# Mutations in a minibinder against a Bordetella trematum cupin domain

The target is a cupin domain from Bordetella trematum.

Target sequence: MPSTARAVYAAVNHFFLLADDGRVRALGARRAGFEGWVTGLKEAPDSAAVHGDVWERHTGGDELLTLLQGEIVLHWMDEAGAAGRQCLRAGESVIVPRGRWHRLEVTCPSQLFFATPSQGSELRRVEP

Starting binder: MTIEEKIKKFKDFSKEFKEKFKGVELLTYTEPDEDDENEVYFTLIINDFELSHKKIKKVTEDYGFEVLEIDAFPNYLNYPGPGIAVAMKVKN

Predicted complex (target, then binder):
């Protein structure tokens, strides 16, 4: 059946892969092996929902984080021992540079949008 | 191998993986190739990001899969996470 119907996606249930050739694919799971950028929408009622006890970095490129609702604190550190924090409120964005360790603390129930390279993620648990 | 046989192989592998790596939770995904009706891709998502990528790759390859990618998997959806995503297909 040729169809003019368009799929409408529940954004919290999909990653959207932005491929280098301009194609966009909706994925139910982040599939390893894709080149490009992945975006998503995340409900974050608390820090556990965004693995607040785990440092994350993206060696494939920068990450864009935009807060749509709520309030978060982005904690960052570098390998030289420098560290800092950036508070985000609804309507604000931050660019996390390639290779920077960061983690999120949710201070009010939040909804955030992210865009990051599809490959190169590294994770490290916060040591007690 | 038929698509059905490939899917059964992946399901069997997933069960054995869970037994070998006790205490992990897994999510599995199956995605047919858009262009080749006889090709299918599988993704295993493992809820333990501290497992050795080399060990996962060896176990997966020894079972008869080609590993396409192993990557960290941040918890950006309602999945068990953080973890490791392993993309694979059945070897020729």

All structures here are modeled rather than measured, so every effect on binding is a prediction.

## Leu27Glu/Ala87Gly

The binder's Leu27, in strand 1, has no stable contact, while Ala87, in strand 4, rests on target Ala32. Predicted binding is essentially unchanged, and the starting design remains the baseline. Glu27 finds no partner and Gly87 only grazes Ala32, suggesting that the lost methyl group contributes little.

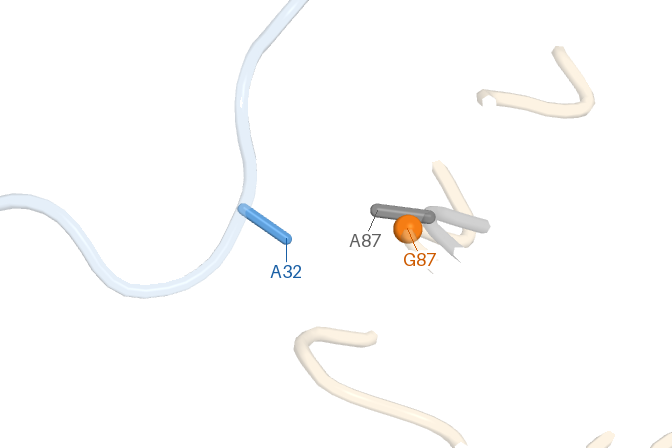
Ala87Gly beside target Ala32, with the old side chain in gray, the new in orange and the target in blue. Here and below, any dashes link polar atoms that lie close in one sampled model; the text counts only contacts that most of the models share.

## Phe73Tyr/Tyr76Met

The binder's Phe73, in strand 3, lies against target Phe15, and its loop residue Tyr76 against Phe15 and Phe114. The mutant scores about level with the baseline and is not kept. Both replacements make only glancing contacts, so this aromatic packing appears dispensable.

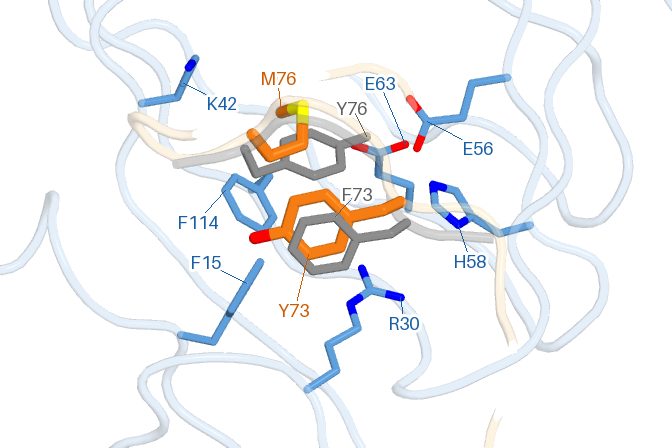
Tyr76Met and Phe73Tyr with target residues including Phe15, Lys42 and Phe114.

## Phe49Asp/Leu68Gly

Phe49, in a binder loop, covers target Val54, Leu123, Arg124 and Arg125; Leu68, in strand 3, has no lasting contact. The pair is predicted to diminish binding and is dropped. No reliable pose emerges. Aspartate probably suits the nonpolar valine and leucine poorly, although glycine could also destabilize the strand.

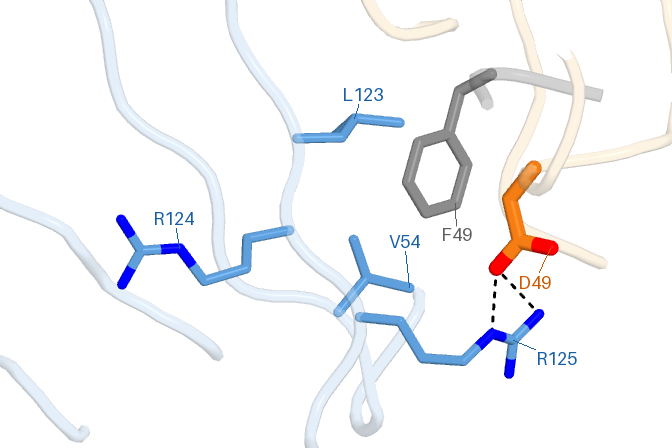
Phe49Asp with target Val54, Leu123, Arg124 and Arg125.

## Glu39Asp/Asn75Asp/Tyr79Gly

In the binder's loops, Glu39 has no steady partner, Asn75 brushes target Lys42, Ala49 and His51, and Tyr79 leans on target Ala29. Predicted binding stays much the same, as does the baseline. Asp75 gains a salt bridge to Lys42 and a hydrogen bond to His51, while Gly79 loses contact; these effects may cancel.

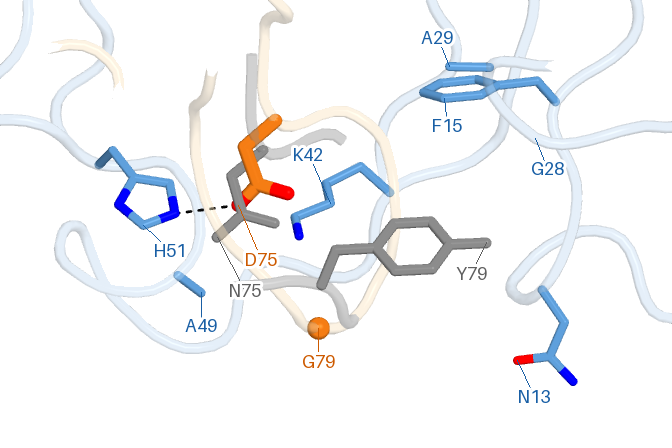
Asn75Asp and Tyr79Gly with target residues including Ala29, Lys42 and His51.

## Ile45Asn/Asn75Asp

The binder's Ile45, in strand 2, skims target Ala29, and Asn75 again lies loosely by Lys42, Ala49 and His51. Predicted binding is improved, and this mutant becomes the baseline.

The pose shifts. Asn45 meets target Ala29 and Arg30 and hydrogen-bonds to the Arg30 backbone, Asp75 rests against Lys42, and binder Asp71 bonds to the backbone of target Gly33. An amide can satisfy exposed backbone as isoleucine cannot, which may explain the gain, though neither mutation is tested alone.

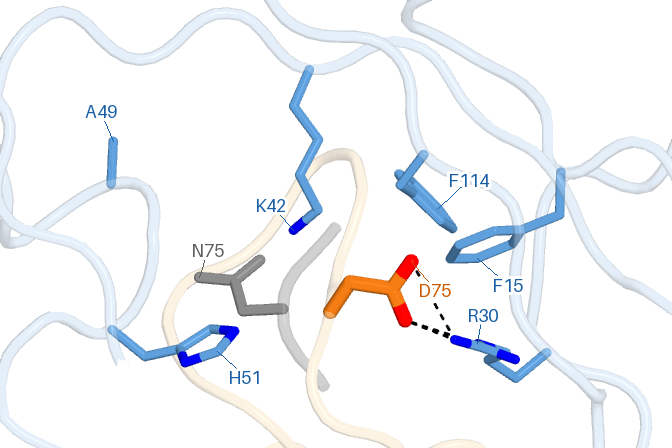
Asn75Asp with target residues including Arg30, Lys42 and His51.

## Phe49Ile/Glu69Arg/Pro82Tyr

The binder's Phe49 and loop residue Pro82 share target Val54 and Leu123, with Pro82 also touching His51. Glu69, in strand 3, lies on target Ala32 and Gly33. The mutant scores below the baseline and is discarded. Its placement is uncertain; reshaping both residues on one nonpolar patch may spoil the fit, and arginine adds positive charge near an arginine-rich loop.

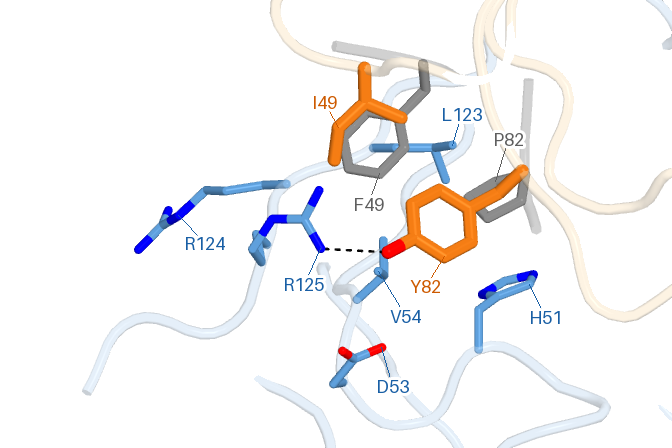
Pro82Tyr and Phe49Ile with target residues including His51, Val54 and Leu123.

## Tyr29Glu/Asp71Tyr/Leu77Ile

The binder's Tyr29, in strand 1, hydrogen-bonds to target Arg25 and touches target Leu27. Asp71, in strand 3, bonds to the target's Gly33 backbone, and loop residue Leu77 nestles against target Asn13, His14, Phe15 and Gly28. By the model, this mutant is less likely to bind, and it is set aside. With no dependable pose, lost backbone bonding and altered branching at position 77 are only possible causes.

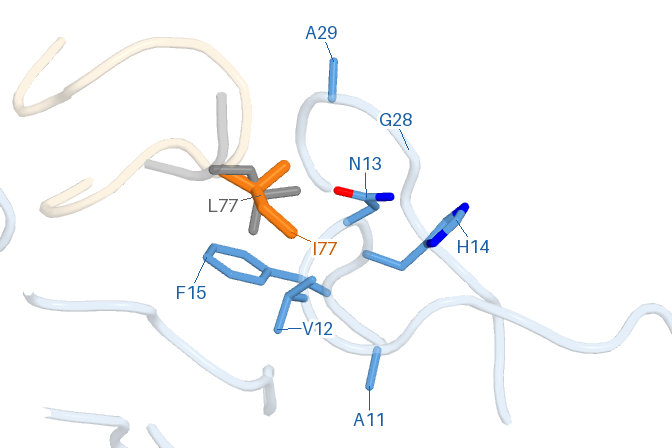
Leu77Ile with target residues including Asn13, His14, Phe15 and Gly28.

## Phe49Asn/Glu50Pro/Leu77Phe

The binder's Phe49 and Leu77 occupy their separate target patches, while loop residue Glu50 forms a salt bridge with target Arg125. Predicted binding is sharply reduced, so the baseline stands. The model cannot place the binder confidently. Losing both ring and charge at one site, while adding bulk at the other, plausibly disrupts both.

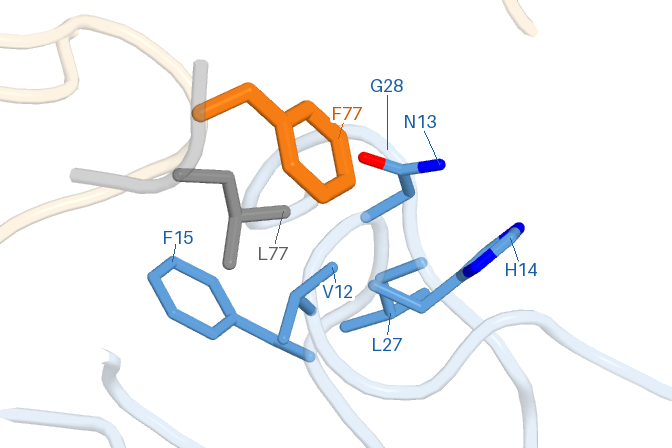
Leu77Phe with target residues including Asn13, His14, Phe15 and Gly28.

## Glu50Arg/Glu69Gln/Phe73Arg

The binder's Glu50 pairs with target Arg125, Glu69 lies on Ala32 and Gly33, and Phe73 now rests on Arg30. These mutations are predicted to diminish binding and are not retained. Arg50 sits close to Arg125, suggesting repulsion, and Arg73 merely grazes target Leu123. Gln69 bonds to the target backbone at Gly33 and Ser118, but binder Asn45 and Asp71 lose their bonds to Arg30 and Gly33.

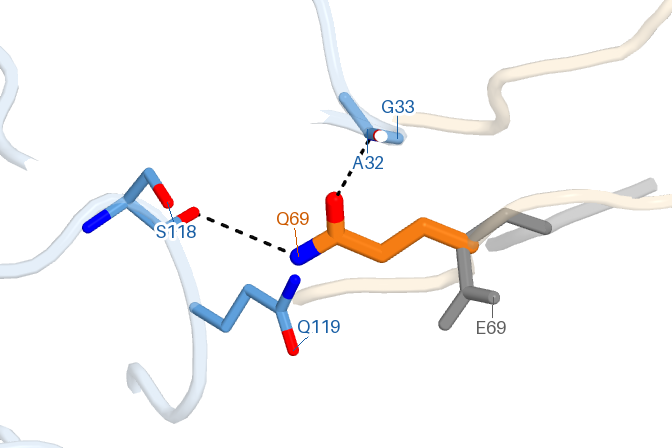
Glu69Gln with target Ala32, Gly33, Ser118 and Gln119.

## Tyr29Phe/Gly83Met

The binder's Tyr29 contacts target Arg25 and Leu27, and Gly83, in strand 4, just reaches target Leu123. Predicted binding is reduced, and the pair is dropped. No convincing pose is found. Phenylalanine lacks the hydroxyl that bonds to Arg25, but the cause could equally be methionine crowding a position that had no side chain.

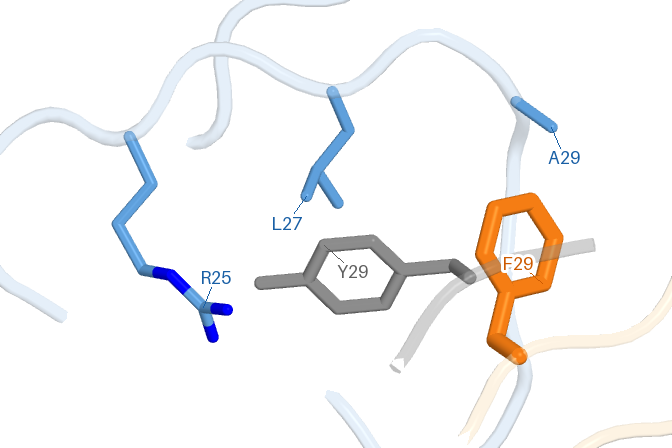
Tyr29Phe with target Arg25, Leu27 and Ala29.

## Phe49Tyr/Pro82Glu/Ala87Gly

The binder's Phe49 and Pro82 cover target Val54 and Leu123, and Ala87 touches Ala32. The mutant scores far below the baseline and is discarded. Its pose is unresolved. Since Ala87Gly was tolerated earlier, a hydroxyl and a carboxylate on the nonpolar patch are the likelier causes.

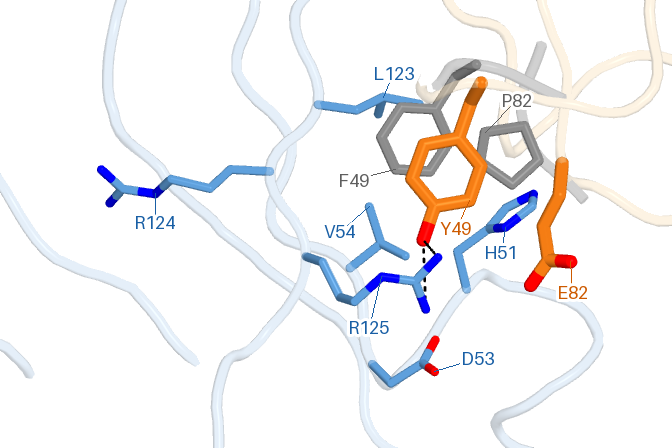
Phe49Tyr and Pro82Glu with target residues including His51, Val54 and Leu123.

## Glu34Ile/Val86Ile

Glu34, in a binder loop, forms a salt bridge with target Arg23, while Val86, in strand 4, skims target Ala32. The model rates this mutant less likely to bind, and the baseline holds. Neither isoleucine keeps contact, and the pose shifts. Binder Asp33 picks up target Arg25, but Glu31 and Glu50 lose their salt bridges, suggesting a net loss of charge pairing.

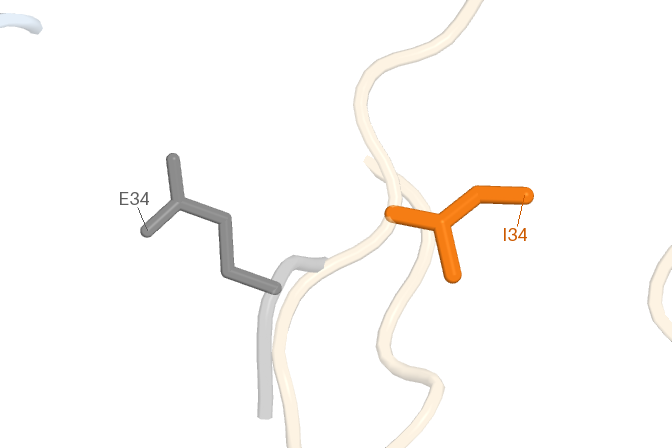
Glu34Ile, with the old binder superimposed on the new pose and no target residue near enough to draw.

## Tyr29Met/Phe49Met/Asp71Asn

The binder's Tyr29 meets target Arg25 and Leu27, Phe49 covers Val54, Leu123 and Arg125, and Asp71 bonds to the Gly33 backbone. Predicted binding falls, and the mutant is not kept. Without a trustworthy pose the cause is unclear, though flexible methionine may replace the flat ring at position 49 poorly.

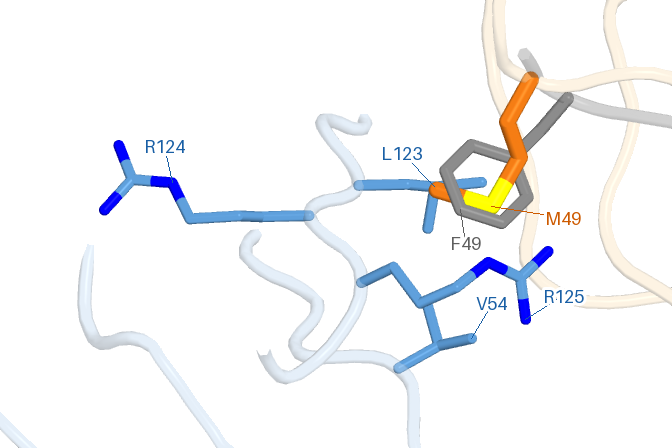
Phe49Met with target Val54, Leu123, Arg124 and Arg125.

## Phe49Ile/Thr60Val/Ala85Val

Alongside Phe49 on its patch, this mutant alters binder Thr60, in helix 2 with no stable contact, and Ala85, in strand 4 against target Arg30 and Ala32. It scores below the baseline and is set aside. The pose is again uncertain. Both Ile49 mutants fare poorly, hinting that hydrophobicity alone is insufficient, although Val85 may also crowd the target loop.

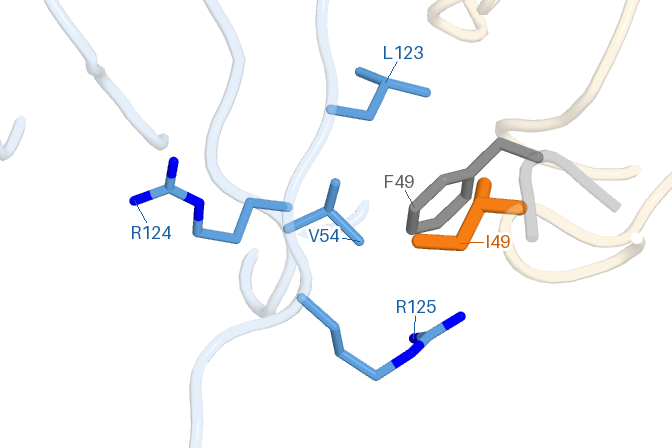
Phe49Ile with target Val54, Leu123, Arg124 and Arg125.

## Glu31Gln/Phe49Gln

The binder's Glu31, in strand 1, forms salt bridges with target Arg25 and Arg31, while Phe49 lies on Val54, Leu123 and Arg125. The pair is predicted to diminish binding greatly and is dropped. No pose is well supported, perhaps because neutral, polar glutamine supplies neither the charge nor the nonpolar face.

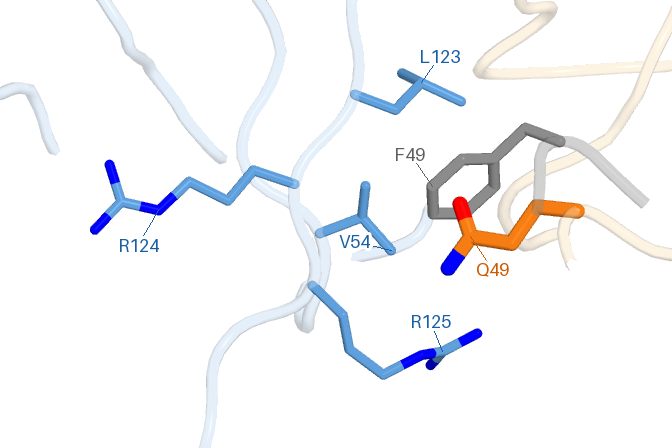
Phe49Gln with target Val54, Leu123, Arg124 and Arg125.

## Leu27Glu/Tyr29Leu/Glu69Ala

The binder's Leu27 brushes target Gly28 and Ala29, Tyr29 meets target Arg25 and Leu27, and Glu69 lies on Ala32 and Gly33. Together the mutations are predicted to boost binding, giving a new baseline.

Leu29 packs against target Leu27, Ala29 and Arg31, Ala69 keeps the Ala32 contact, and Glu27 remains peripheral. The tyrosine's hydrogen bond is evidently dispensable here. Leucine's shape and a smaller residue at position 69 may fit the loop better, but their contributions cannot be separated.

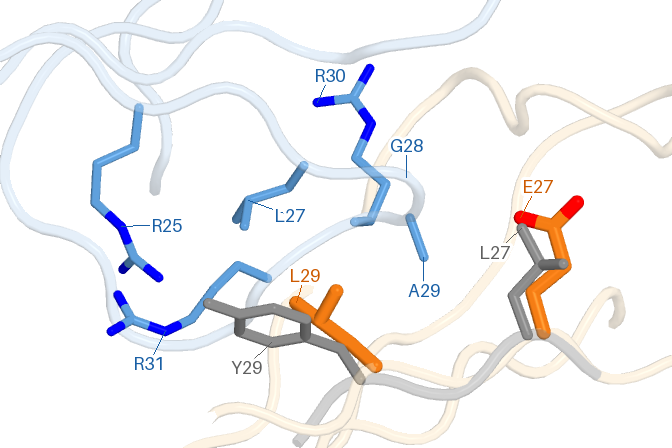
Tyr29Leu and Leu27Glu with target residues including Leu27, Ala29 and Arg31.

## Pro74Ser/Ala87Gly

Pro74, in a binder loop, touches target His51 and Glu56 and has a backbone hydrogen bond with His51; Ala87 rests on target Ala32. Predicted binding is about unchanged, so the baseline stays. Ser74 keeps the His51 bond and adds one to Glu56, perhaps offsetting the lost proline packing, while Gly87 scarcely reaches Ala32.

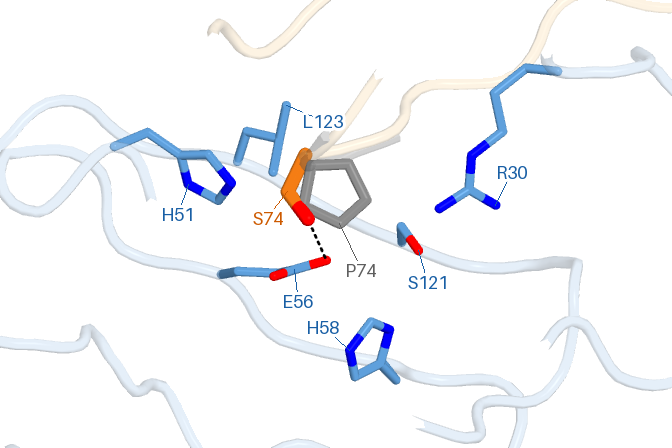
Pro74Ser with target residues including His51 and Glu56.

## Glu31Asp/Ala85Asp/Ala87Trp

The binder's Glu31 bridges target Arg25 and Arg31, while Ala85 and Ala87 both touch Ala32. By the model, the mutant is less likely to bind, and it is not retained. Asp31 loses steady contact, probably because it is too short. Asp85 pairs with Arg31 and Trp87 lies on target Arg30 and Gly33, but binder Leu29 loses packing and Glu34 its salt bridge to Arg23.

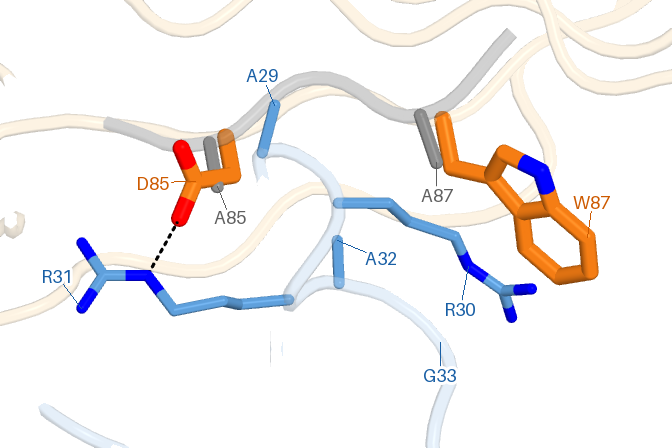
Ala85Asp and Ala87Trp with target residues Ala29 to Gly33.

## Phe42His/Tyr79Leu/Ala87Gly

Neither binder Phe42, in strand 2, nor loop residue Tyr79 has a stable contact in this baseline, and Ala87 rests on target Ala32. Predicted binding is greatly improved, and the mutant becomes the baseline.

The new side chains do not explain this: His42 and Leu79 have no steady partners, and Gly87 only grazes Ala32. However, binder Tyr41 now packs against target Arg31 and Ala32 and bonds to the Ala32 backbone. The effect may be indirect, since Ala87Gly brought no gain in earlier combinations.

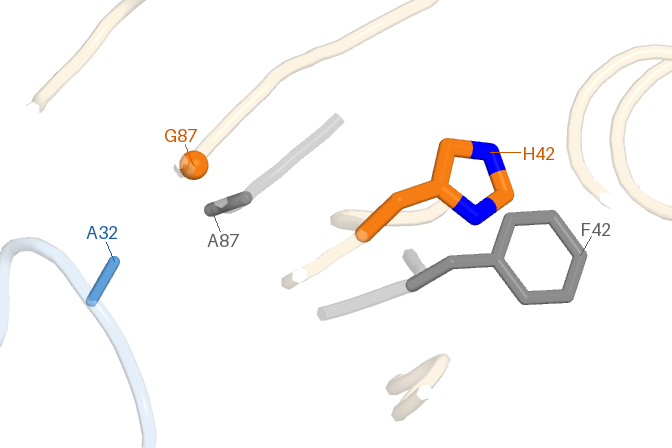
Ala87Gly and Phe42His, with target Ala32.

## The resulting design

The best design carries Leu27Glu/Tyr29Leu/Phe42His/Ile45Asn/Glu69Ala/Asn75Asp/Tyr79Leu/Ala87Gly. It scores far above the starting binder, with a confidently predicted interface.

Its sequence is: MTIEEKIKKFKDFSKEFKEKFKGVELETLTEPDEDDENEVYHTLNINDFELSHKKIKKVTEDYGFEVLAIDAFPDYLNLPGPGIAVGMKVKN

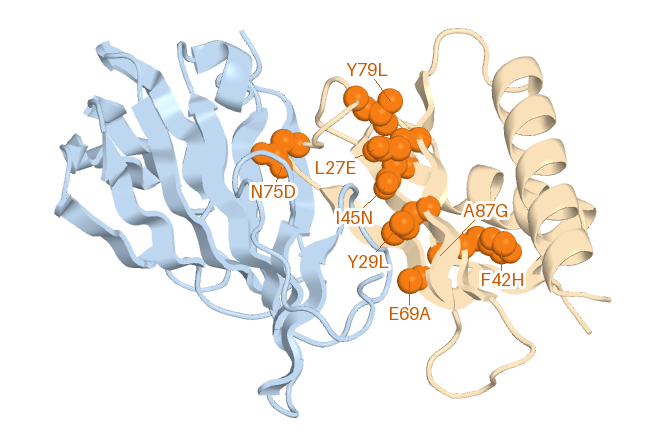
The whole complex, with the target pale blue, the binder pale orange and side chains that differ from the start as orange spheres.

## What this target wants from a binder

The predictions favor close contact with the target's Gly28 to Gly33 loop. Binder Tyr41, Thr43, Asn45, Asp71 and Asn78 hydrogen-bond to its backbone, Leu29 packs on Arg31, and small residues at positions 69, 85 and 87 accommodate Ala32.

They also favor nonpolar side chains on two patches: binder Phe49 and Pro82 on target Val54 and Leu123, and binder Leu77 against target Asn13 to Phe15. Every mutant altering these residues scores lower, even with conservative replacements, although each carries other mutations too.

Acidic residues suit the target's basic side chains in the models, with binder Glu31 reaching Arg25 and Arg31, Glu50 reaching Arg125, and Asp75 reaching Arg30 and Lys42. The predictions argue against shortening or neutralizing Glu31, placing positive charge beside the target's arginines, adding bulk around Ala32, and putting polar groups on the Val54 and Leu123 patch.